# Nanobody substitutions against Arabidopsis CutA

The target is the chloroplastic protein CutA from Arabidopsis thaliana.

Target sequence: MEESSKTVPSIVVYVTVPNREAGKKLANSIVQEKLAACVNIVPGIESVYEWEGKVQSDSEELLIIKTRQSLLEPLTEHVNANHEYDVPEVIALPITGGSDKYLEWLKNSTRN

Starting nanobody, numbered sequentially along the chain: DVQLVESGGGLVQPGGSLRLSCAASGFTFSTYKLSWFRQAPGKEREFIGAIYATGGRTYYAVSEKGRFTISRDNSKNTLYLQMNSLRPEDTAVYYCAASNPFRARRSPEAQDYWGQGTLVTVSS

Folding the sequences together gives this model.
């Protein structure tokens, strides 16, 4: 089980939030639930998109969430249940490598 | 054409109840986040609460929870606001709004569609 592997398949998940207050609340709950080892909150992003035939833009903040690949589904469910947006952005990228000690800490900080 | 039409406003005594309705047409009602706002004389438009498209999840900005309840009936394309234990401070024009489910902020500027408003007056 854990004794046979120091690390597990891991992912970075991007979630955008409308403001700092929403970002802090969501990030804290994610970590408290052990759904992620760490959440970075990146202020000052601008999102550009098309809606109903018009290009629009708005200011957001980005959560960079580091967790196990196996936790993507419960993390997504948690975000959907606790996000101000009706359909929040939740997209994942694989971590193809990194420092062994950090990735081991990531594993030990998150649910099995 | 998109339309949101509020109804059910009126004069009510303190402690009374009203149920407001918001009839919607011209868009796919079931996919939009729906919200109630109010605007008292001389004040800015204030977010009351929202109901999300699926699952019936609600959020209320007002600390006086338990007095107001938001619900929706997708089969009738109608949003509701049940208001109980009304106070003179609740006197305002009440508006329904619909917003982009991907960017549904709570501010008035973020709403895609607005109703015309219905007046609620709480007075003895």
């Amino acid at each position: 089980m854990e004794e046979s592997s120091k690390t597990v398949p891991s992912i970075v998940v991007y979630v955008t939030v409308p403001n700092r207050e929403a970002g802090k609340k969501l990030a804290n709950s994610i970590v408290q639930e052990k759904l992620a080892a760490c959440v970075n909150i990146v202020p000052g992003i601008e999102s550009v998109y098309e809606w109903e035939g018009k290009v629009q833009s708005d200011s957001e903040e980005l959560l960079i969430i580091k967790t196990r690949q196996s936790l993507l589904e419960p993390l997504t469910e948690h975000v959907n249940a606790n996000h101000e947006y009706d359909v929040p952005e939740v997209i994942a990228l694989p971590i193809t490598g990194g420092s062994d000690k950090y990735l081991e800490w990531l594993k030990n900080s998150t649910r099995n | 054409d998109v339309q949101l039409v509020e109804s059910g406003g009126g004069l009510v005594q303190p402690g009374g109840s009203l149920r407001l309705s918001c009839a919607a047409s011209g868009f796919t009602f079931s996919t939009y986040k729906l919200s109630w706002f109010r605007q008292a004389p001389g004040k800015e438009r204030e977010f009351i609460g929202a109901i999300y498209a699926t699952g019936g999840r609600t959020y209320y900005a007002v600390s006086e929870k338990g007095r107001f309840t938001i619900s929706r009936d997708n089969s009738k394309n109608t949003l509701y606001l049940q208001m109980n234990s009304l106070r003179p401070e609740d006197t305002a024009v009440y508006y329904c709004a619909a917003s982009n489910p991907f960017r549904a902020r709570r501010s008035p500027e973020a709403q895609d569609y607005w109703g015309q408003g219905t007046l609620v007056t709480v007075s003895s």

All structures and binding effects described here are computed predictions, not measurements.

## R106→Y

In the computational model, does R106→Y tighten or loosen the complex?

It tightens it, and this variant becomes the running best. In CDR3, Y106 gives up arginine's salt bridge to CutA's E84 but keeps the packing and backbone hydrogen bond. The binder's R105 gains a hydrogen bond to CutA's Y85, so the benefit may be indirect.

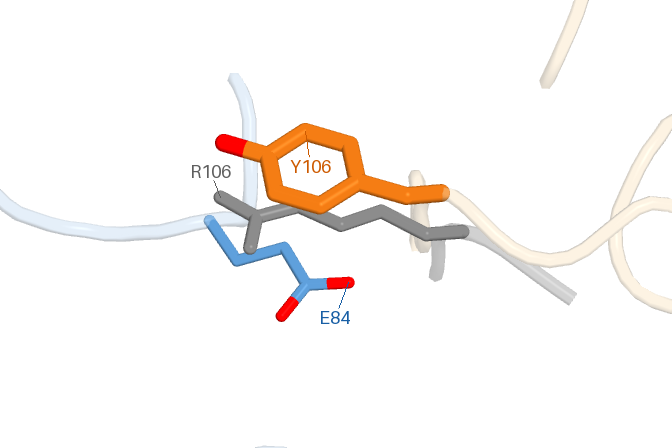
R106→Y beside CutA's E84, with the old side chain gray, the new one orange and the target blue. Here and below, any dashes link polar atoms that lie close in one sampled model; a bond that most other predictions lack is treated as absent in the text.

## Y32→E

Is Y32→E predicted to weaken or strengthen the binder's grip?

Neither, so Y32 stays. This CDR1 tyrosine rests against CutA's W51 and hydrogen-bonds to its E52, whereas glutamate puts a like charge near E52. New contacts elsewhere, including a hydrogen bond from the binder's T54 to CutA's D86 backbone, may compensate.

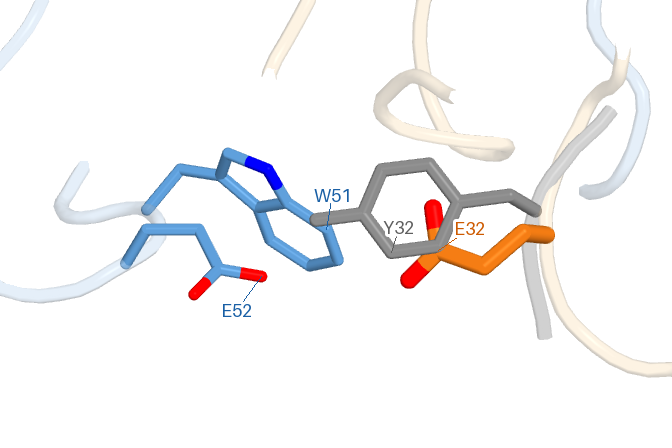
Y32→E beside CutA's W51 and E52.

## N100→I + A104→S

Does N100→I + A104→S give CutA a stronger predicted partner than the running best?

No, an equivalent one, and neither substitution is kept. In CDR3, I100 retains contact with CutA's W51 and reaches its Y49, while S104 hydrogen-bonds to its E84. The binder's K33, Y52 and R57 lose hydrogen bonds to the target backbone, possibly cancelling those gains.

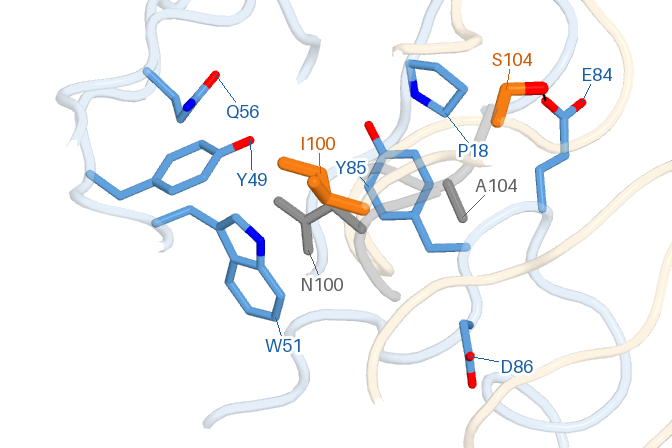
N100→I + A104→S among target residues including Y49, W51 and E84.

## A53→H + Y113→K

Does A53→H + Y113→K tighten or loosen the modelled complex?

Neither, and the running best stands. H53 in CDR2 adds a hydrogen bond to CutA's D86, and K113 in CDR3 replaces a hydrogen bond to CutA's E52 with a salt bridge. Both suit an acidic surface, but the binder's T54 loses its bonds to D86, perhaps evening the exchange.

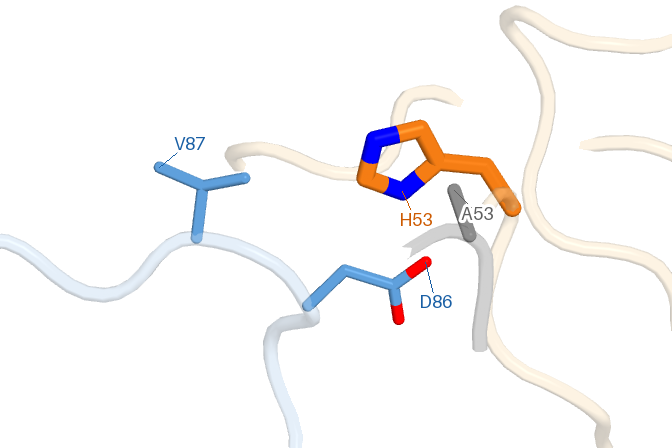
A53→H beside CutA's D86 and V87.

## Y32→I + Y106→R

Would you expect Y32→I + Y106→R to weaken or strengthen the grip?

It weakens the predicted grip and is dropped. I32 lacks tyrosine's contacts with CutA's W51 and E52, while R106 trades packing and a backbone hydrogen bond for a salt bridge with CutA's E84. Either could contribute, although undoing the earlier gain at binder position 106 might be enough.

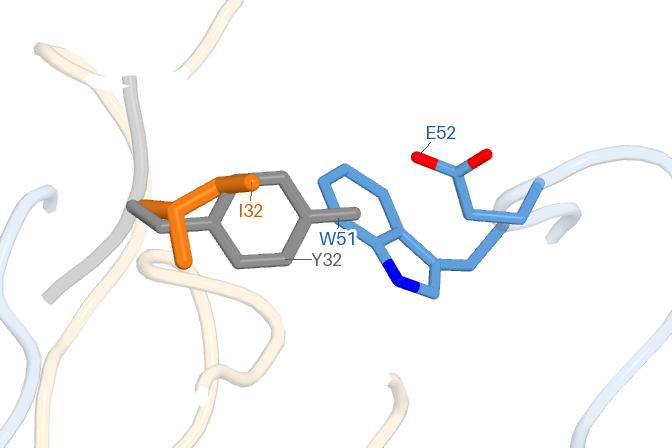
Y32→I beside CutA's W51 and E52.

## A53→R + Y106→H

With A53→R + Y106→H, is the binder a stronger computed partner than the running best?

No, a comparable one, so nothing is carried forward. H106 meets CutA's E84 much as tyrosine does, and R53 adds packing against CutA's D86. As in the variant containing H53, the binder's T54 loses its bonds to D86, suggesting that a larger neighbour displaces it.

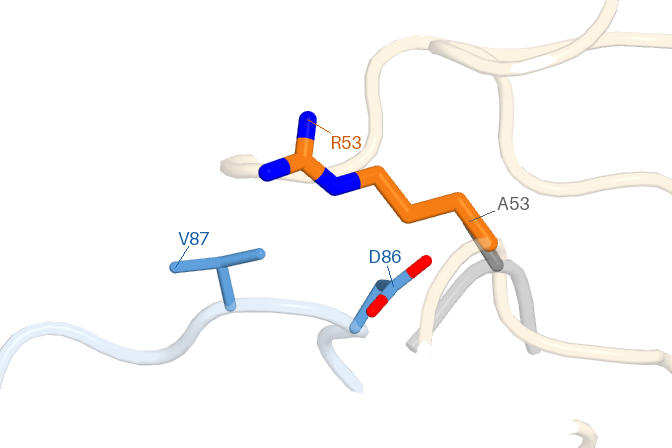
A53→R beside CutA's D86 and V87.

## N100→W + P101→S

In the model, does N100→W + P101→S make the complex tighter or looser?

Far looser, with no reliable placement of the binder, and the pair is discarded. In the running best, both CDR3 residues lie against CutA's W51, and P101 bonds backbone to backbone with its D86 and V87. Tryptophan may crowd the site, or serine may relax a loop that proline holds in shape.

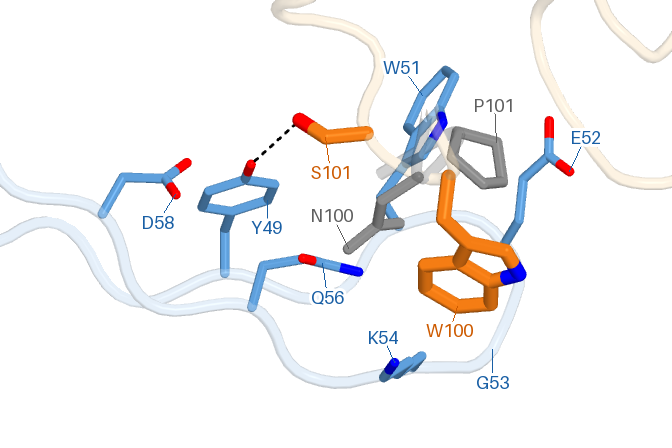
N100→W + P101→S near CutA's Y49, W51 and Q56, with the old binder laid onto the new pose.

## A104→S + Y106→R

Does A104→S + Y106→R weaken or strengthen the predicted hold on CutA?

It strengthens it, making this the running best. Alanine only grazes the target, whereas the S104 hydroxyl hydrogen-bonds to CutA's D86 backbone. R106 keeps the packing and backbone bond with CutA's E84. Because arginine is restored, this variant differs from the start only by A104→S, which therefore accounts for the gain over that design.

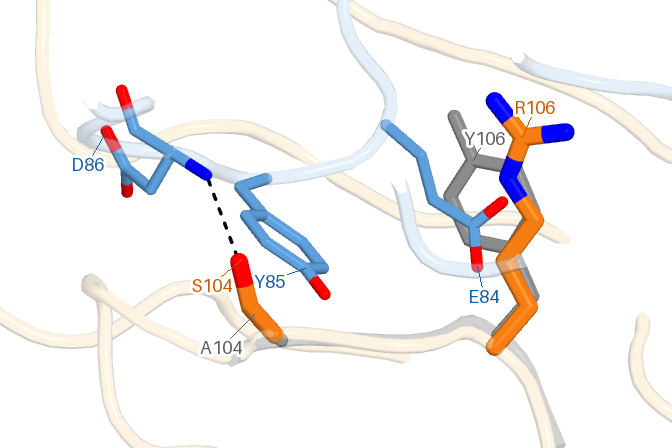
A104→S + Y106→R beside CutA's E84, Y85 and D86.

## R106→S

Does R106→S offer CutA a stronger modelled partner than the running best?

No, an equivalent one, so R106 remains. Serine preserves the backbone hydrogen bond to CutA's E84 and replaces arginine's packing with a side-chain hydrogen bond. A long, positive side chain appears dispensable here.

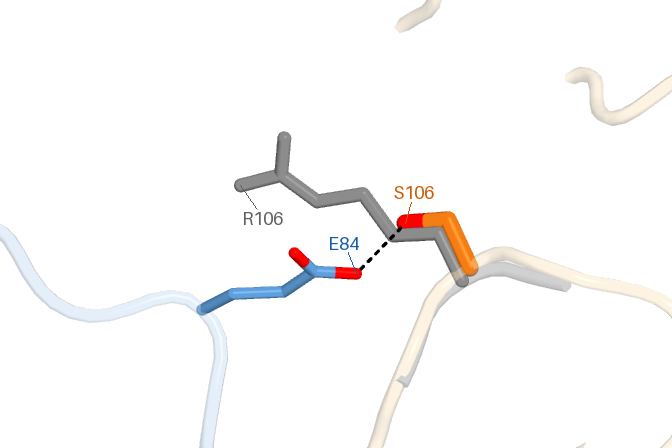
R106→S beside CutA's E84.

## R57→L + R103→V

Does R57→L + R103→V tighten or loosen the computed complex?

It loosens it greatly, leaving no trustworthy pose, and both arginines stay. R57 in CDR2 normally bonds to CutA's N80 backbone and touches its A81. R103 in CDR3 lies against CutA's Y49 and Y85 and forms salt bridges with its D58 and E60. Shorter hydrophobic side chains cannot supply those polar interactions, though neither substitution is tested alone.

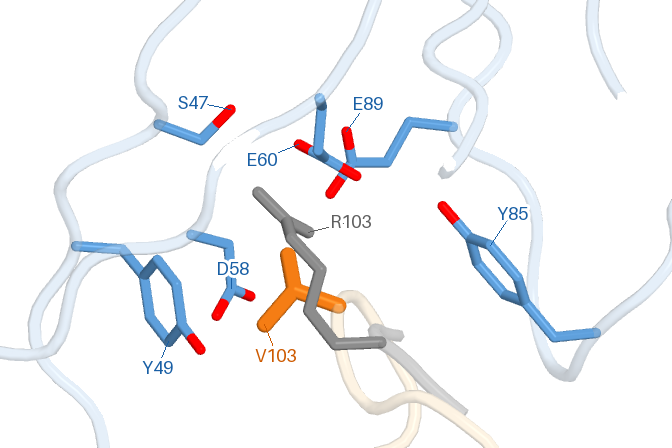
R103→V among target residues including Y49, D58, E60 and Y85.

## D112→F

Is the modelled grip weaker or stronger after D112→F?

Much weaker, and the variant is set aside because the model can no longer place the binder with confidence. D112 in CDR3 merely brushes CutA's W51, so its target contacts do not explain the loss. Aspartate may support a loop shape that a bulky aromatic ring disrupts.

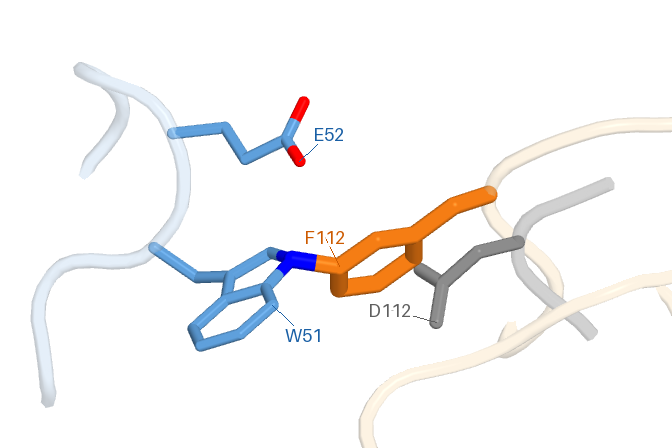
D112→F near CutA's W51 and E52.

## R106→T

Is R106→T expected to give CutA a stronger partner than the running best?

No, a slightly weaker one in the prediction, so it is not kept. T106 preserves the contacts with CutA's E84 and adds a hydrogen bond. However, the binder's R105 loses its packing and salt bridge with CutA's D58, which may outweigh the addition.

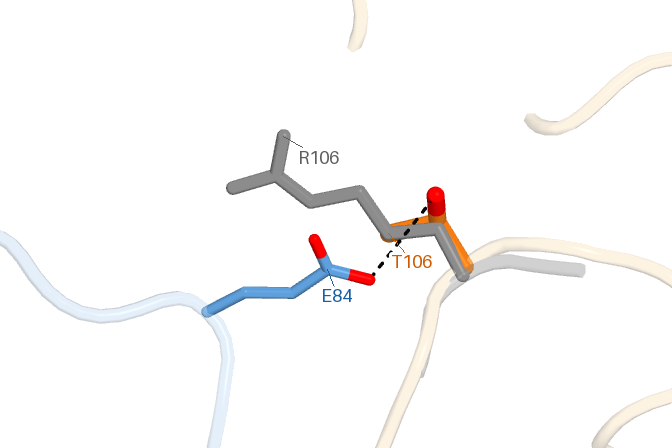
R106→T beside CutA's E84.

## T54→S + N100→R

In the computational model, does T54→S + N100→R tighten or loosen the complex?

It tightens it, and both substitutions enter the running best. In CDR2, S54 hydrogen-bonds to CutA's D86, which threonine scarcely reaches in the preceding best. The long R100 side chain stays against CutA's W51 while hydrogen-bonding to its Y49 and Q56. The binder's R103 also shifts a salt bridge from CutA's D58 to E89. Either substitution, or both, could supply the gain.

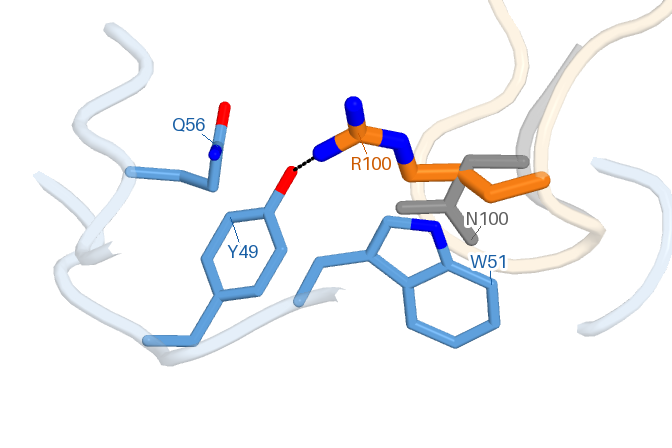
N100→R beside CutA's Y49, W51 and Q56.

## R100→N + R105→Y

Does R100→N + R105→Y weaken or strengthen the computed grip?

It weakens it sharply, and the running best is retained. N100 still touches CutA's W51 but lacks the bonds to its Y49 and Q56. In CDR3, Y105 leans against CutA's P18 and E84, giving up arginine's bonds to the target backbone at P18 and S59. Both losses plausibly matter.

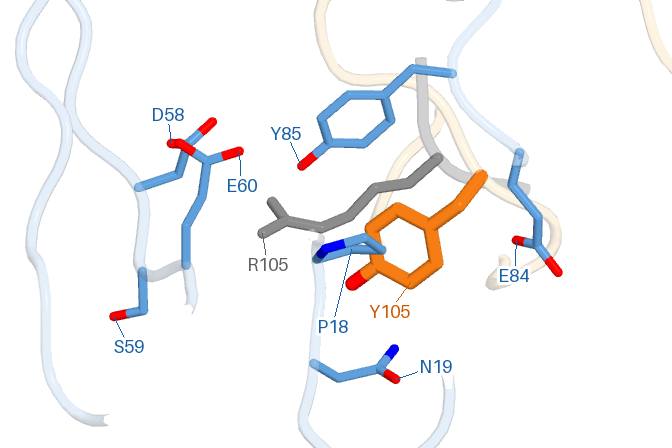
R105→Y among target residues including P18, S59 and E84.

## Y52→R

Does Y52→R make a stronger predicted partner for CutA than the running best?

No, a far weaker one, so Y52 stays. This CDR2 ring lies across CutA's E84, Y85 and D86. Arginine instead forms a salt bridge with D86 and bonds to the target backbone at N80, H83 and Y85. Meanwhile, the binder's Y32 and K33 lose existing contacts, and its R57 approaches CutA's like-charged K25. The rearrangement seems to cost more than the new bonds provide.

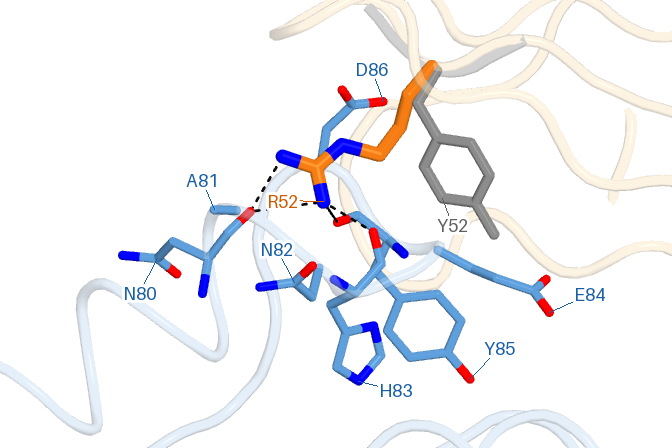
Y52→R beside CutA's N80 through D86, with the old binder laid onto the new pose.

## The design with T54→S + N100→R + A104→S

The overall best carries these three substitutions. It is predicted to bind far better than the start, with moderate confidence in its modelled interface.

Final sequence: DVQLVESGGGLVQPGGSLRLSCAASGFTFSTYKLSWFRQAPGKEREFIGAIYASGGRTYYAVSEKGRFTISRDNSKNTLYLQMNSLRPEDTAVYYCAASRPFRSRRSPEAQDYWGQGTLVTVSS

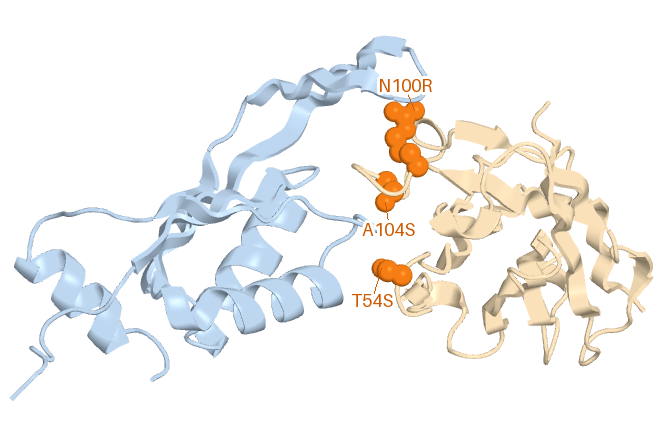
The whole final complex, with CutA pale blue, the binder pale orange and side chains that differ from the start as orange spheres.

## What CutA wants from a binder

The predictions favor hydrogen bonds and close packing along CutA's loop from E84 to V87. The binder supplies these through K33, an aromatic Y52, the backbone of P101 and a small hydroxyl side chain at 104, with serine at 54 possibly helping.

They also favor long, positive hydrogen-bond donors at particular binder positions: R57 against the target backbone near N80, R100 at CutA's Y49 and Q56, R103 at its acidic E60 and E89, and R105 at its P18 and S59. The binder's P101 and F102 provide nonpolar contact with CutA's W51 and V87. Binder position 106 accepts several side chains, and position 32 tolerates glutamate.

The predictions disfavor Y52→R, D112→F and the pairs N100→W + P101→S, R57→L + R103→V, R100→N + R105→Y and, less severely, Y32→I + Y106→R. Even on this acidic surface, an added salt bridge does not ensure better predicted binding, and a residue with little target contact is not necessarily safe to replace.